A binder for this site on a SAM domain-containing protein from Gnathostomata faces a mixed chemical problem. The largely helical surface places exposed leucines among arginines, a lysine and an aspartate, so covering its nonpolar side chains also means accommodating charged groups that are otherwise solvated by water.

Target sequence: GTQSKETLRQNLLLWSVADVATYISAAGFPEQAVAFRTQEIDGKSLLLMQRSDVLTGLSIRLGPALKIYERHVKMLQRTHFLDEEDDL

The starting binder is a 116-residue nanobody: QVQLVESGGGLVQPGGRLRLSCAASGFVSSIDVMQWYRQSPGTERELVAAIDIKNGDTDYGDSVKGRFTISRDNAKTTVYLEMNSLKPEDTATYYCSADSKNPEYWGRGTQVTVSS

A model of the two together, with the target as the first chain:
Amino acid sequence: GTQSKETLRQNLLLWSVADVATYISAAGFPEQAVAFRTQEIDGKSLLLMQRSDVLTGLSIRLGPALKIYERHVKMLQRTHFLDEEDDL
Amino acid sequence: QVQLVESGGGLVQPGGRLRLSCAASGFVSSIDVMQWYRQSPGTERELVAAIDIKNGDTDYGDSVKGRFTISRDNAKTTVYLEMNSLKPEDTATYYCSADSKNPEYWGRGTQVTVSS
């Protein structure tokens, strides 16, 4: 098979800092997206973030941090690893 | 490593109140956030309340906002959940958890049952 599948997907590894910030803003957290941009969080960084990095490492309020982690960061990480399993 | 021990659960009538405690021991200086989660059989674990140990910031699940209060006692490394106006749907096992730079820590849970 000749299917490197960049064309089908939202490859988190390729997300720039701006892509991450745009995603967080579009998810309903425009104020917190500033923190992601300030800390230069790109897609690779997002994949490696632990819960505590989001909850306490970005200097954002606890409530939004919990929602961002539980609803979005975990989901993006899980989706990435599931896709990677299929490719491997 | 950190150990977490919950206490204060029990049986209470609707409209009643309970106070849960979570005592942390071990390497407690590494803890950044402490939380209460709950789970009923057949459901996913649900965040009830959270507190940033260092700055005191809090957050609550929508279903308990206004009825439950999380607080801390830094002298004893204990976190409390004051539960007021309890309803049958609050029946669950309540778990304490702690986040640090290393692994997440969880207690064994304490049962809260709200029933006539």

Residues are numbered sequentially along each chain, without an antibody numbering scheme. All structures and effects on binding described here are computed, not measured.

In the starting model, binder residues Q35 and Y37 hydrogen-bond to target R51, while D99 and E104 of CDR3 form salt bridges with it. Binder V33 lies against target L55 and L62, binder D57 pairs with target R61, and binder K101 pairs with target D53. Each trial makes substitutions in the template, the best binder design so far, and is compared with it.

## Trial 1: positions 57 and 99

D57->L with D99->G is predicted to destabilize the complex greatly. In the template, D57 in CDR2 forms a salt bridge with target R61, and D99 forms one with target R51. Neither leucine nor glycine can pair with an arginine. The variant has no reliable modelled pose, so its new contacts are unknown.

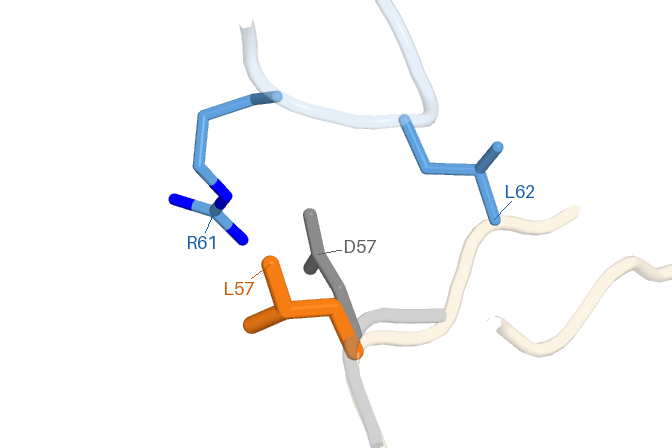
D57->L laid onto the template's pose near target R61 and L62, with the old side chain gray, the new one orange and target residues blue. These views use one predicted model apiece and draw its polar contacts as dashes; the text follows the consensus of the predictions, so the two can differ.

## Trial 2: positions 33 and 101

With V33->T and K101->N, predicted affinity falls sharply. Threonine puts a hydroxyl where V33 in CDR1 meets target L55 and L62, and asparagine lacks the charge that pairs K101 with target D53. Either could be costly, but the variant cannot be placed with confidence.

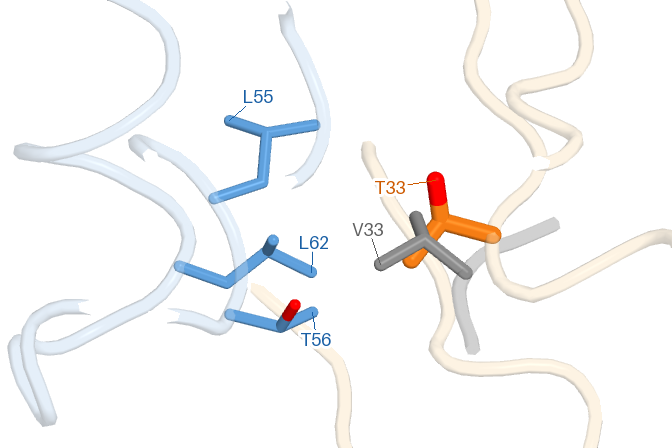
V33->T beside target L55, T56 and L62.

## Trial 3: positions 33 and 99

V33->M and D99->M give a much lower predicted affinity. Methionine keeps position 33 nonpolar but may be too long for the space beside the target leucines. At position 99 it removes a charged partner of target R51. No dependable pose is available to check either explanation.

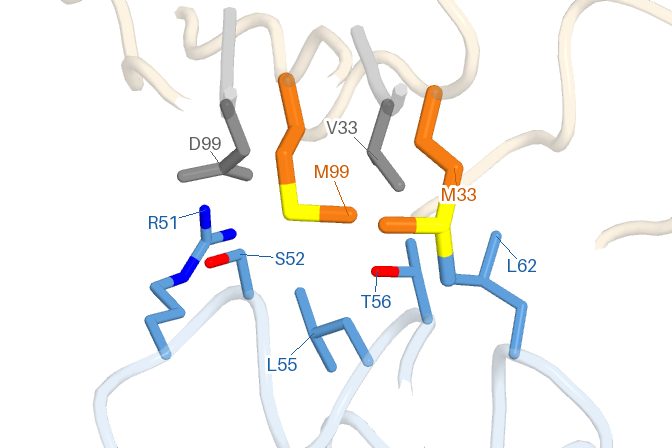
D99->M and V33->M with target R51, S52, L55, T56 and L62.

## Trial 4: positions 51 and 99

Combining I51->F with D99->N is predicted to destabilize the complex strongly, and the binding geometry becomes uncertain. Binder I51 only grazes target L62. Asparagine resembles D99 in shape but cannot form its salt bridge with target R51, suggesting that the charge matters, although the bulky phenylalanine could also disturb CDR2.

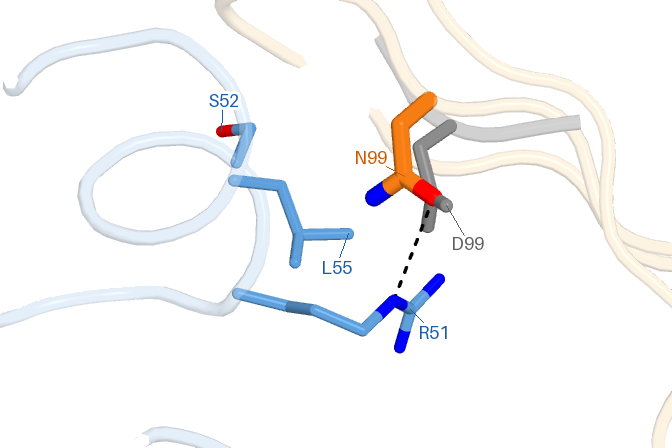
D99->N near target R51, S52 and L55.

## Trial 5: positions 32 and 51

D32->N and I51->L leave predicted affinity essentially unchanged, and the template is retained. Binder D32 rests against target T56, whereas N32 only brushes S52 and T56. Binder position 51 stays in marginal contact with target L62. Both positions appear to tolerate these conservative changes.

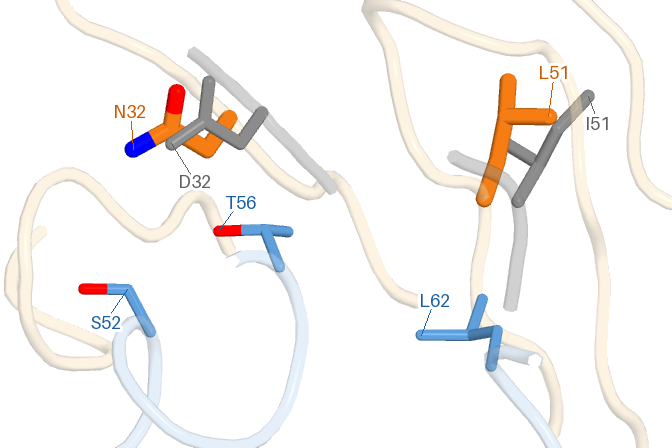
D32->N and I51->L with target S52, T56 and L62.

## Trial 6: positions 57 and 58

Predicted affinity falls steeply with D57->Y and T58->D. Besides pairing with target R61, D57 hydrogen-bonds to the backbone of target L62, a residue that binder T58 scarcely reaches. The variant has no trustworthy pose, and an acid one position along apparently cannot stand in for D57.

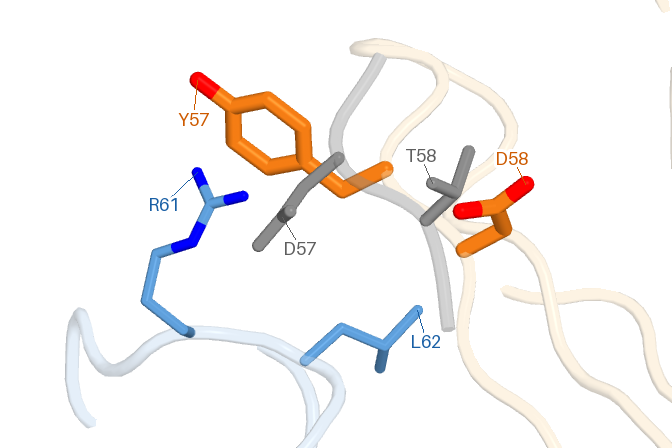
D57->Y and T58->D beside target R61 and L62.

## Trial 7: positions 32 and 104

D32->L with E104->Q is predicted to stabilize the complex, and this variant becomes the template. L32 exchanges packing on target T56 for light contact with S52 and T56. Q104 still lies against target R51, without the salt bridge, and the backbone of binder K101 gains a hydrogen bond to target S52. With D99 already pairing with R51, shedding these acids may reduce the cost of desolvation, though neither substitution is tested alone.

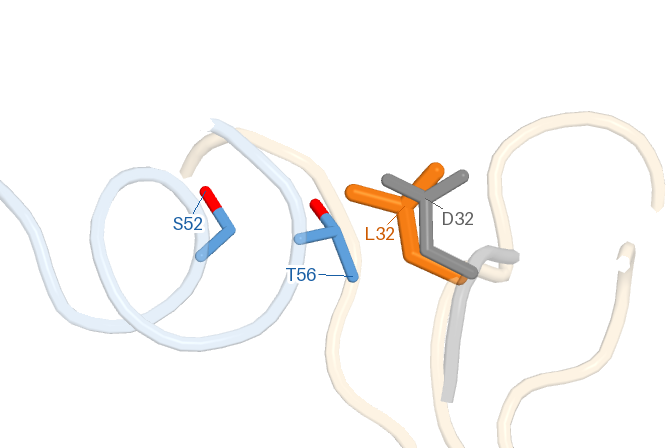
D32->L near target S52 and T56.

## Trial 8: positions 102 and 104

After N102->D and Q104->G, predicted affinity is lower. The hydrogen bond from N102 to target Q50 and the packing of Q104 on target R51 disappear, and neither new residue holds a lasting contact. Binder K101 also loses its backbone bond to target S52, consistent with a loosened CDR3.

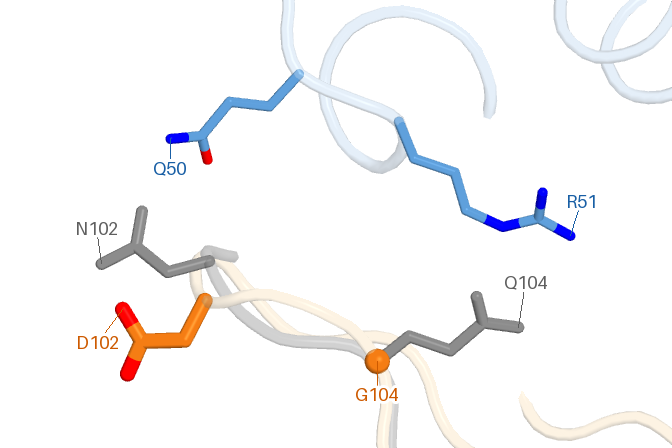
Q104->G and N102->D with target Q50 and R51.

## Trial 9: positions 99 and 104

D99->E together with Q104->A is predicted to destabilize the complex. E99 keeps the salt bridge with target R51 and also reaches S52, but A104 loses contact with R51, and binder V33 no longer packs against target L62. The longer acid may shift the binder, or the shortened side chain at 104 may be responsible.

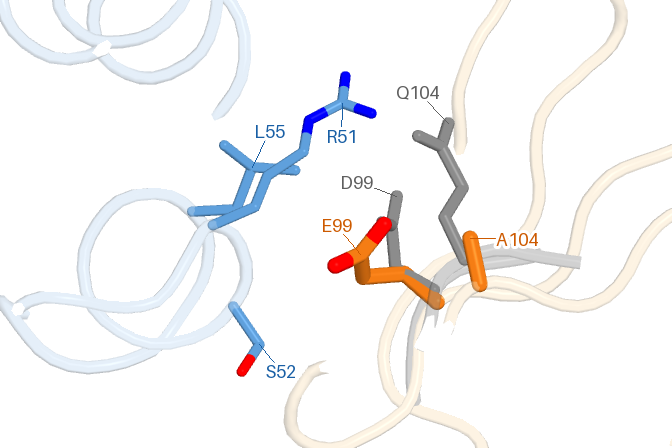
D99->E and Q104->A near target R51, S52 and L55.

## Trial 10: positions 32 and 52

With L32->I and D52->R, predicted affinity falls. I32 settles against target T56. Whereas binder D52 only skims target T56 and L62, R52 packs against L62 and hydrogen-bonds to the backbones of target L55 and I60. These added contacts do not explain the outcome; one possible cost is a new positive charge near an already basic surface.

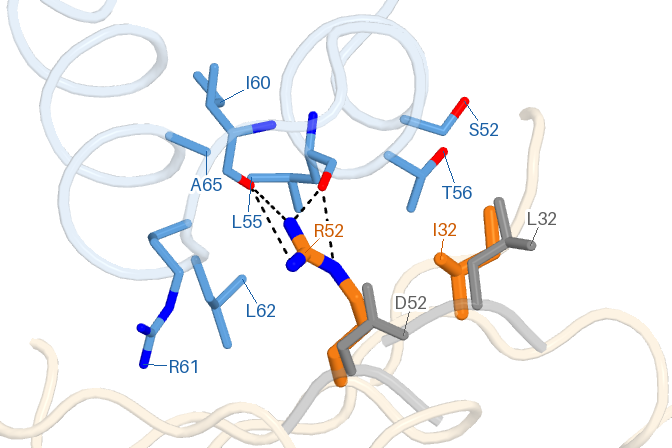
D52->R and L32->I among target residues including L55, T56, I60, R61 and L62.

## Trial 11: positions 99 and 102

D99->Y and N102->L make predicted affinity far lower. Tyrosine cannot reproduce the salt bridge from D99 to target R51, and the leucine side chain cannot hydrogen-bond to target Q50 as N102 does. Where the new residues sit is unresolved, because no reliable pose emerges.

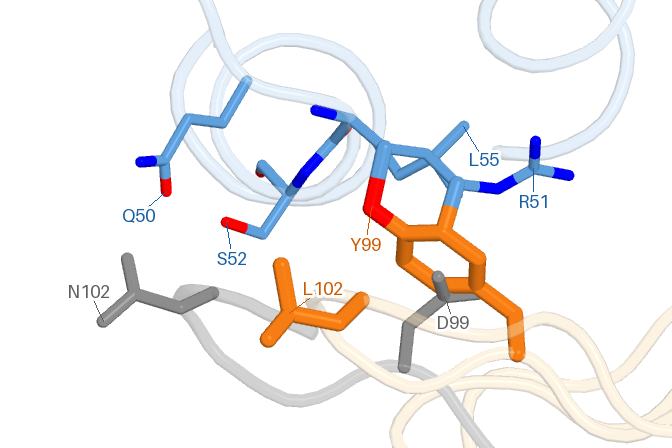
D99->Y and N102->L with target Q50, R51, S52 and L55.

## Trial 12: positions 52 and 100

With D52->N and S100->T, predicted affinity rises, and both substitutions enter the template. Before and after, binder position 52 lightly touches target T56 and L62, and position 100 lightly touches target S52. The contacts therefore offer no explanation. Removing an unpaired charge or restricting CDR3 with a branched side chain might contribute.

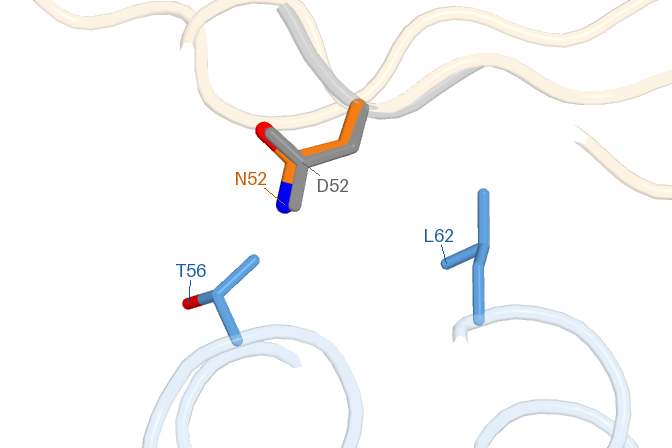
D52->N beside target T56 and L62.

## Trial 13: positions 32 and 57

L32->H with D57->Y is predicted to destabilize the complex severely, leaving its geometry undefined. L32 has only glancing contacts, whereas D57 engages target R61 and the L62 backbone. Tyrosine at 57 accompanies a similar loss in trial 6, making it the likelier cause.

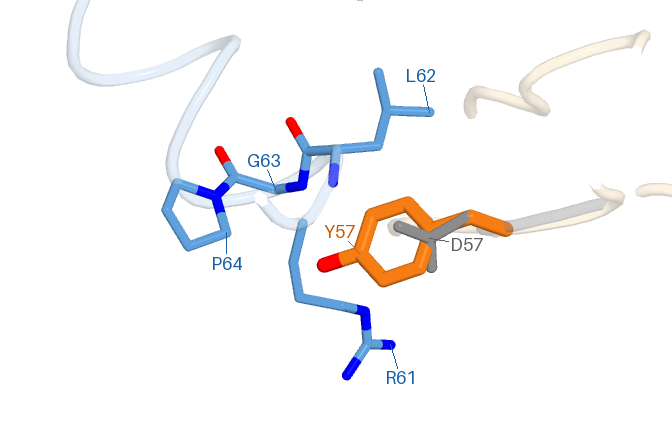
D57->Y laid onto the template's pose, with target R61, L62, G63 and P64.

## Trial 14: positions 32 and 104

L32->S and Q104->E lower predicted affinity. S32 packs against target T56, but the restored glutamate hardly touches target R51 and does not recover its original salt bridge. The backbone bond from binder K101 to target S52 is lost as well. This roughly mirrors trial 7 and supports L32 and Q104 as a pair.

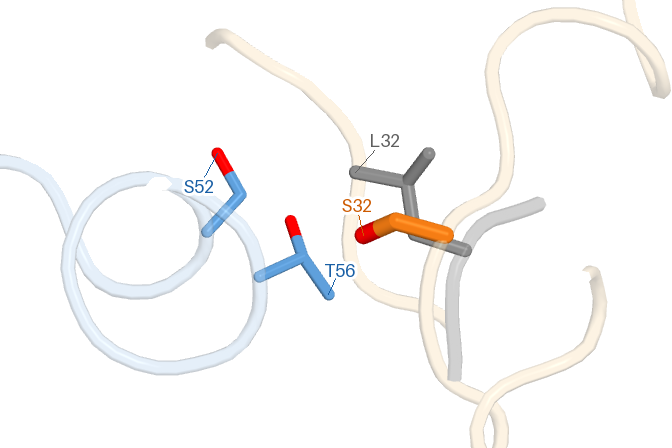
L32->S near target S52 and T56.

## Trial 15: positions 28 and 35

V28->T and Q35->L give a higher predicted affinity and are carried forward. Position 28 in CDR1 has no persistent target contact in either form. L35 gives up the hydrogen bond from Q35 to target R51 and sits lightly against target R51 and L66, while binder Q104 gains a hydrogen bond to R51. The arginine may thus keep a polar partner while position 35 better matches the nearby leucine, although T28 could contribute indirectly.

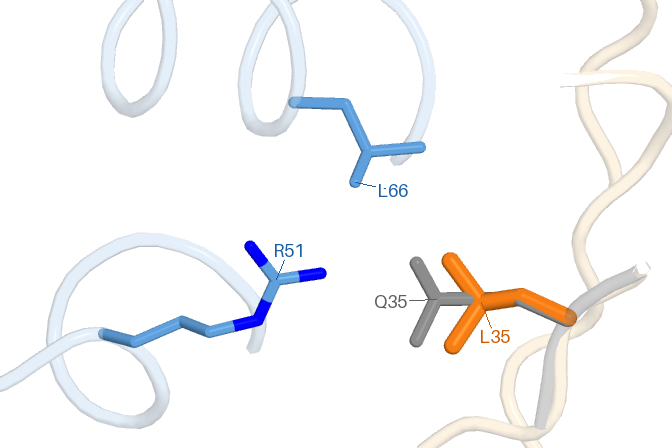
Q35->L with target R51 and L66.

## Trial 16: positions 33 and 101

With V33->Y and K101->L, predicted affinity is far lower. A large aromatic ring may not fit where valine meets target L55 and L62, and leucine cannot maintain the salt bridge from K101 to target D53. As in trial 2, changing these positions together yields no credible pose.

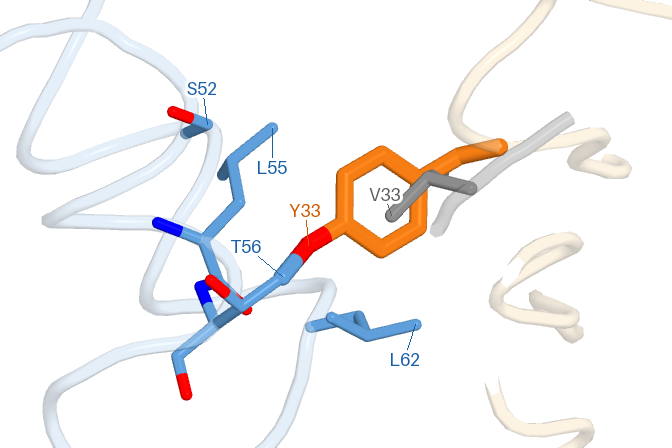
V33->Y near target S52, L55, T56 and L62.

## Trial 17: positions 57 and 59

D57->N and D59->N are predicted to destabilize the complex greatly. N59 preserves the packing of D59 against target G63 and L66. N57, however, loses the salt bridge to target R61 and the bond to the L62 backbone, retaining only faint contact with L62. Since side-chain size hardly changes, this points to the charge at 57, though neutralizing position 59 near target K67 may add to the loss.

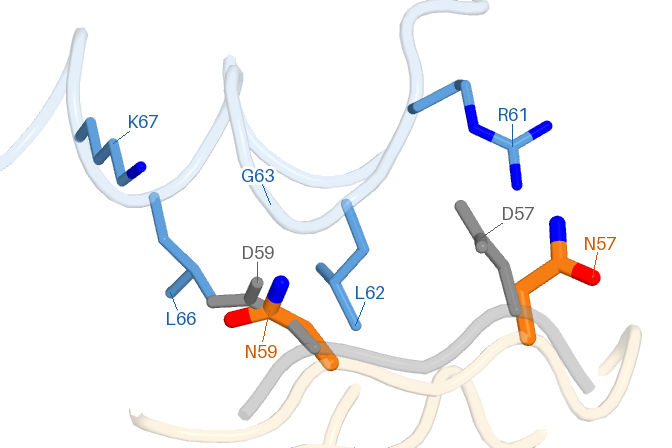
D59->N and D57->N with target R61, L62, G63, L66 and K67.

## Trial 18: positions 99 and 104

When D99->E is paired with Q104->Y, predicted affinity falls sharply. E99 retains the salt bridge with target R51 and adds packing and a backbone hydrogen bond at target S52. Y104, like Q104, lies against R51 and hydrogen-bonds to it. The contacts do not account for the loss, although larger side chains may crowd the arginine.

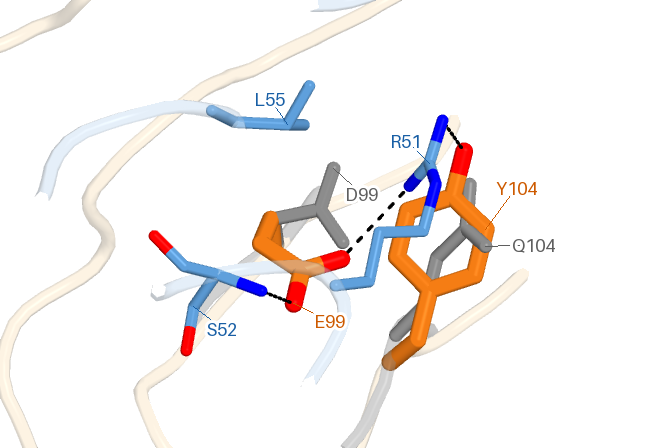
D99->E and Q104->Y beside target R51, S52 and L55.

## Trial 19: positions 32 and 58

L32->P with T58->I gives a much lower predicted affinity. P32 still grazes target T56 but no longer S52, and I58 loses the slight contact of T58 with target L62. Elsewhere, binder D99 gains packing against target L55, and binder Q104 loses its hydrogen bond to target R51. These distant changes suggest a shifted fit, perhaps because proline constrains CDR1.

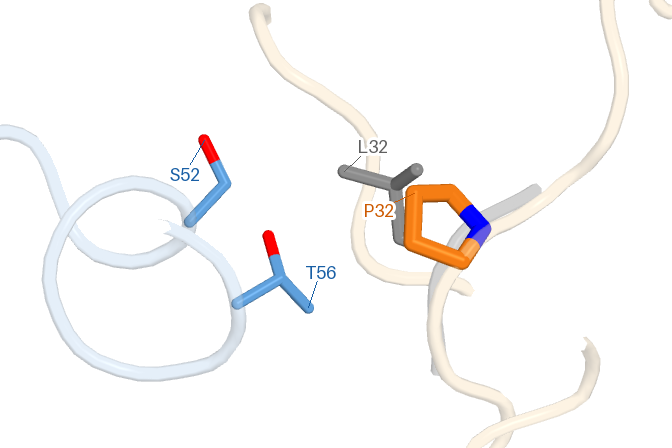
L32->P near target S52 and T56.

## The final design and the preferences of the site

The best design is the template established in trial 15. It carries V28->T, D32->L, Q35->L, D52->N, S100->T and E104->Q, and its predicted affinity is far higher than that of the starting nanobody, with a confidently modelled interface.

Final sequence: QVQLVESGGGLVQPGGRLRLSCAASGFTSSILVMLWYRQSPGTERELVAAINIKNGDTDYGDSVKGRFTISRDNAKTTVYLEMNSLKPEDTATYYCSADTKNPQYWGRGTQVTVSS

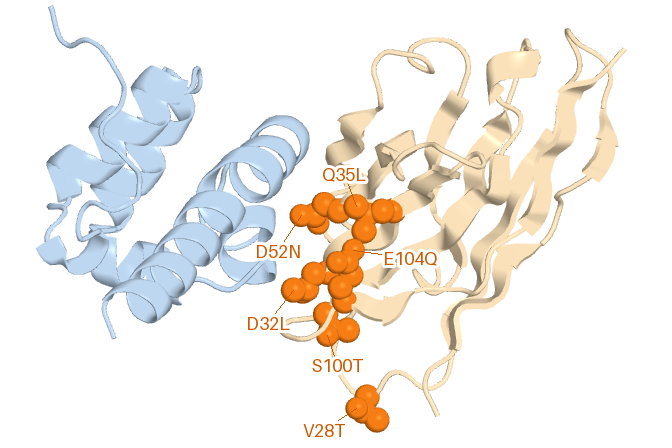
The final complex, with the target pale blue, the binder pale orange and side chains that differ from the start as orange spheres.

The predictions favor a compact nonpolar contact flanked by matched charges. Binder V33 covers target L55 and L62, short acids at binder positions 57 and 99 pair with target R61 and R51, and binder K101 pairs with target D53. Binder Y37 and a neutral Q104 supply hydrogen bonds to R51, while binder D59 rests against target G63 and L66. Around this core, the predictions favor uncharged residues at the lightly contacting binder positions, namely L32, L35 and N52.

Because every trial combines substitutions, these preferences for individual positions are inferences. The predictions argue against neutralizing or enlarging D57 or D99, making position 33 polar or bulky, and removing the charge of K101. They also disfavor trimming Q104 to glycine or alanine, and placing arginine at binder position 52 or proline at 32. Additional contacts alone do not ensure higher predicted affinity: the favored designs keep V33, D57, D99 and K101 intact and adjust the residues around them.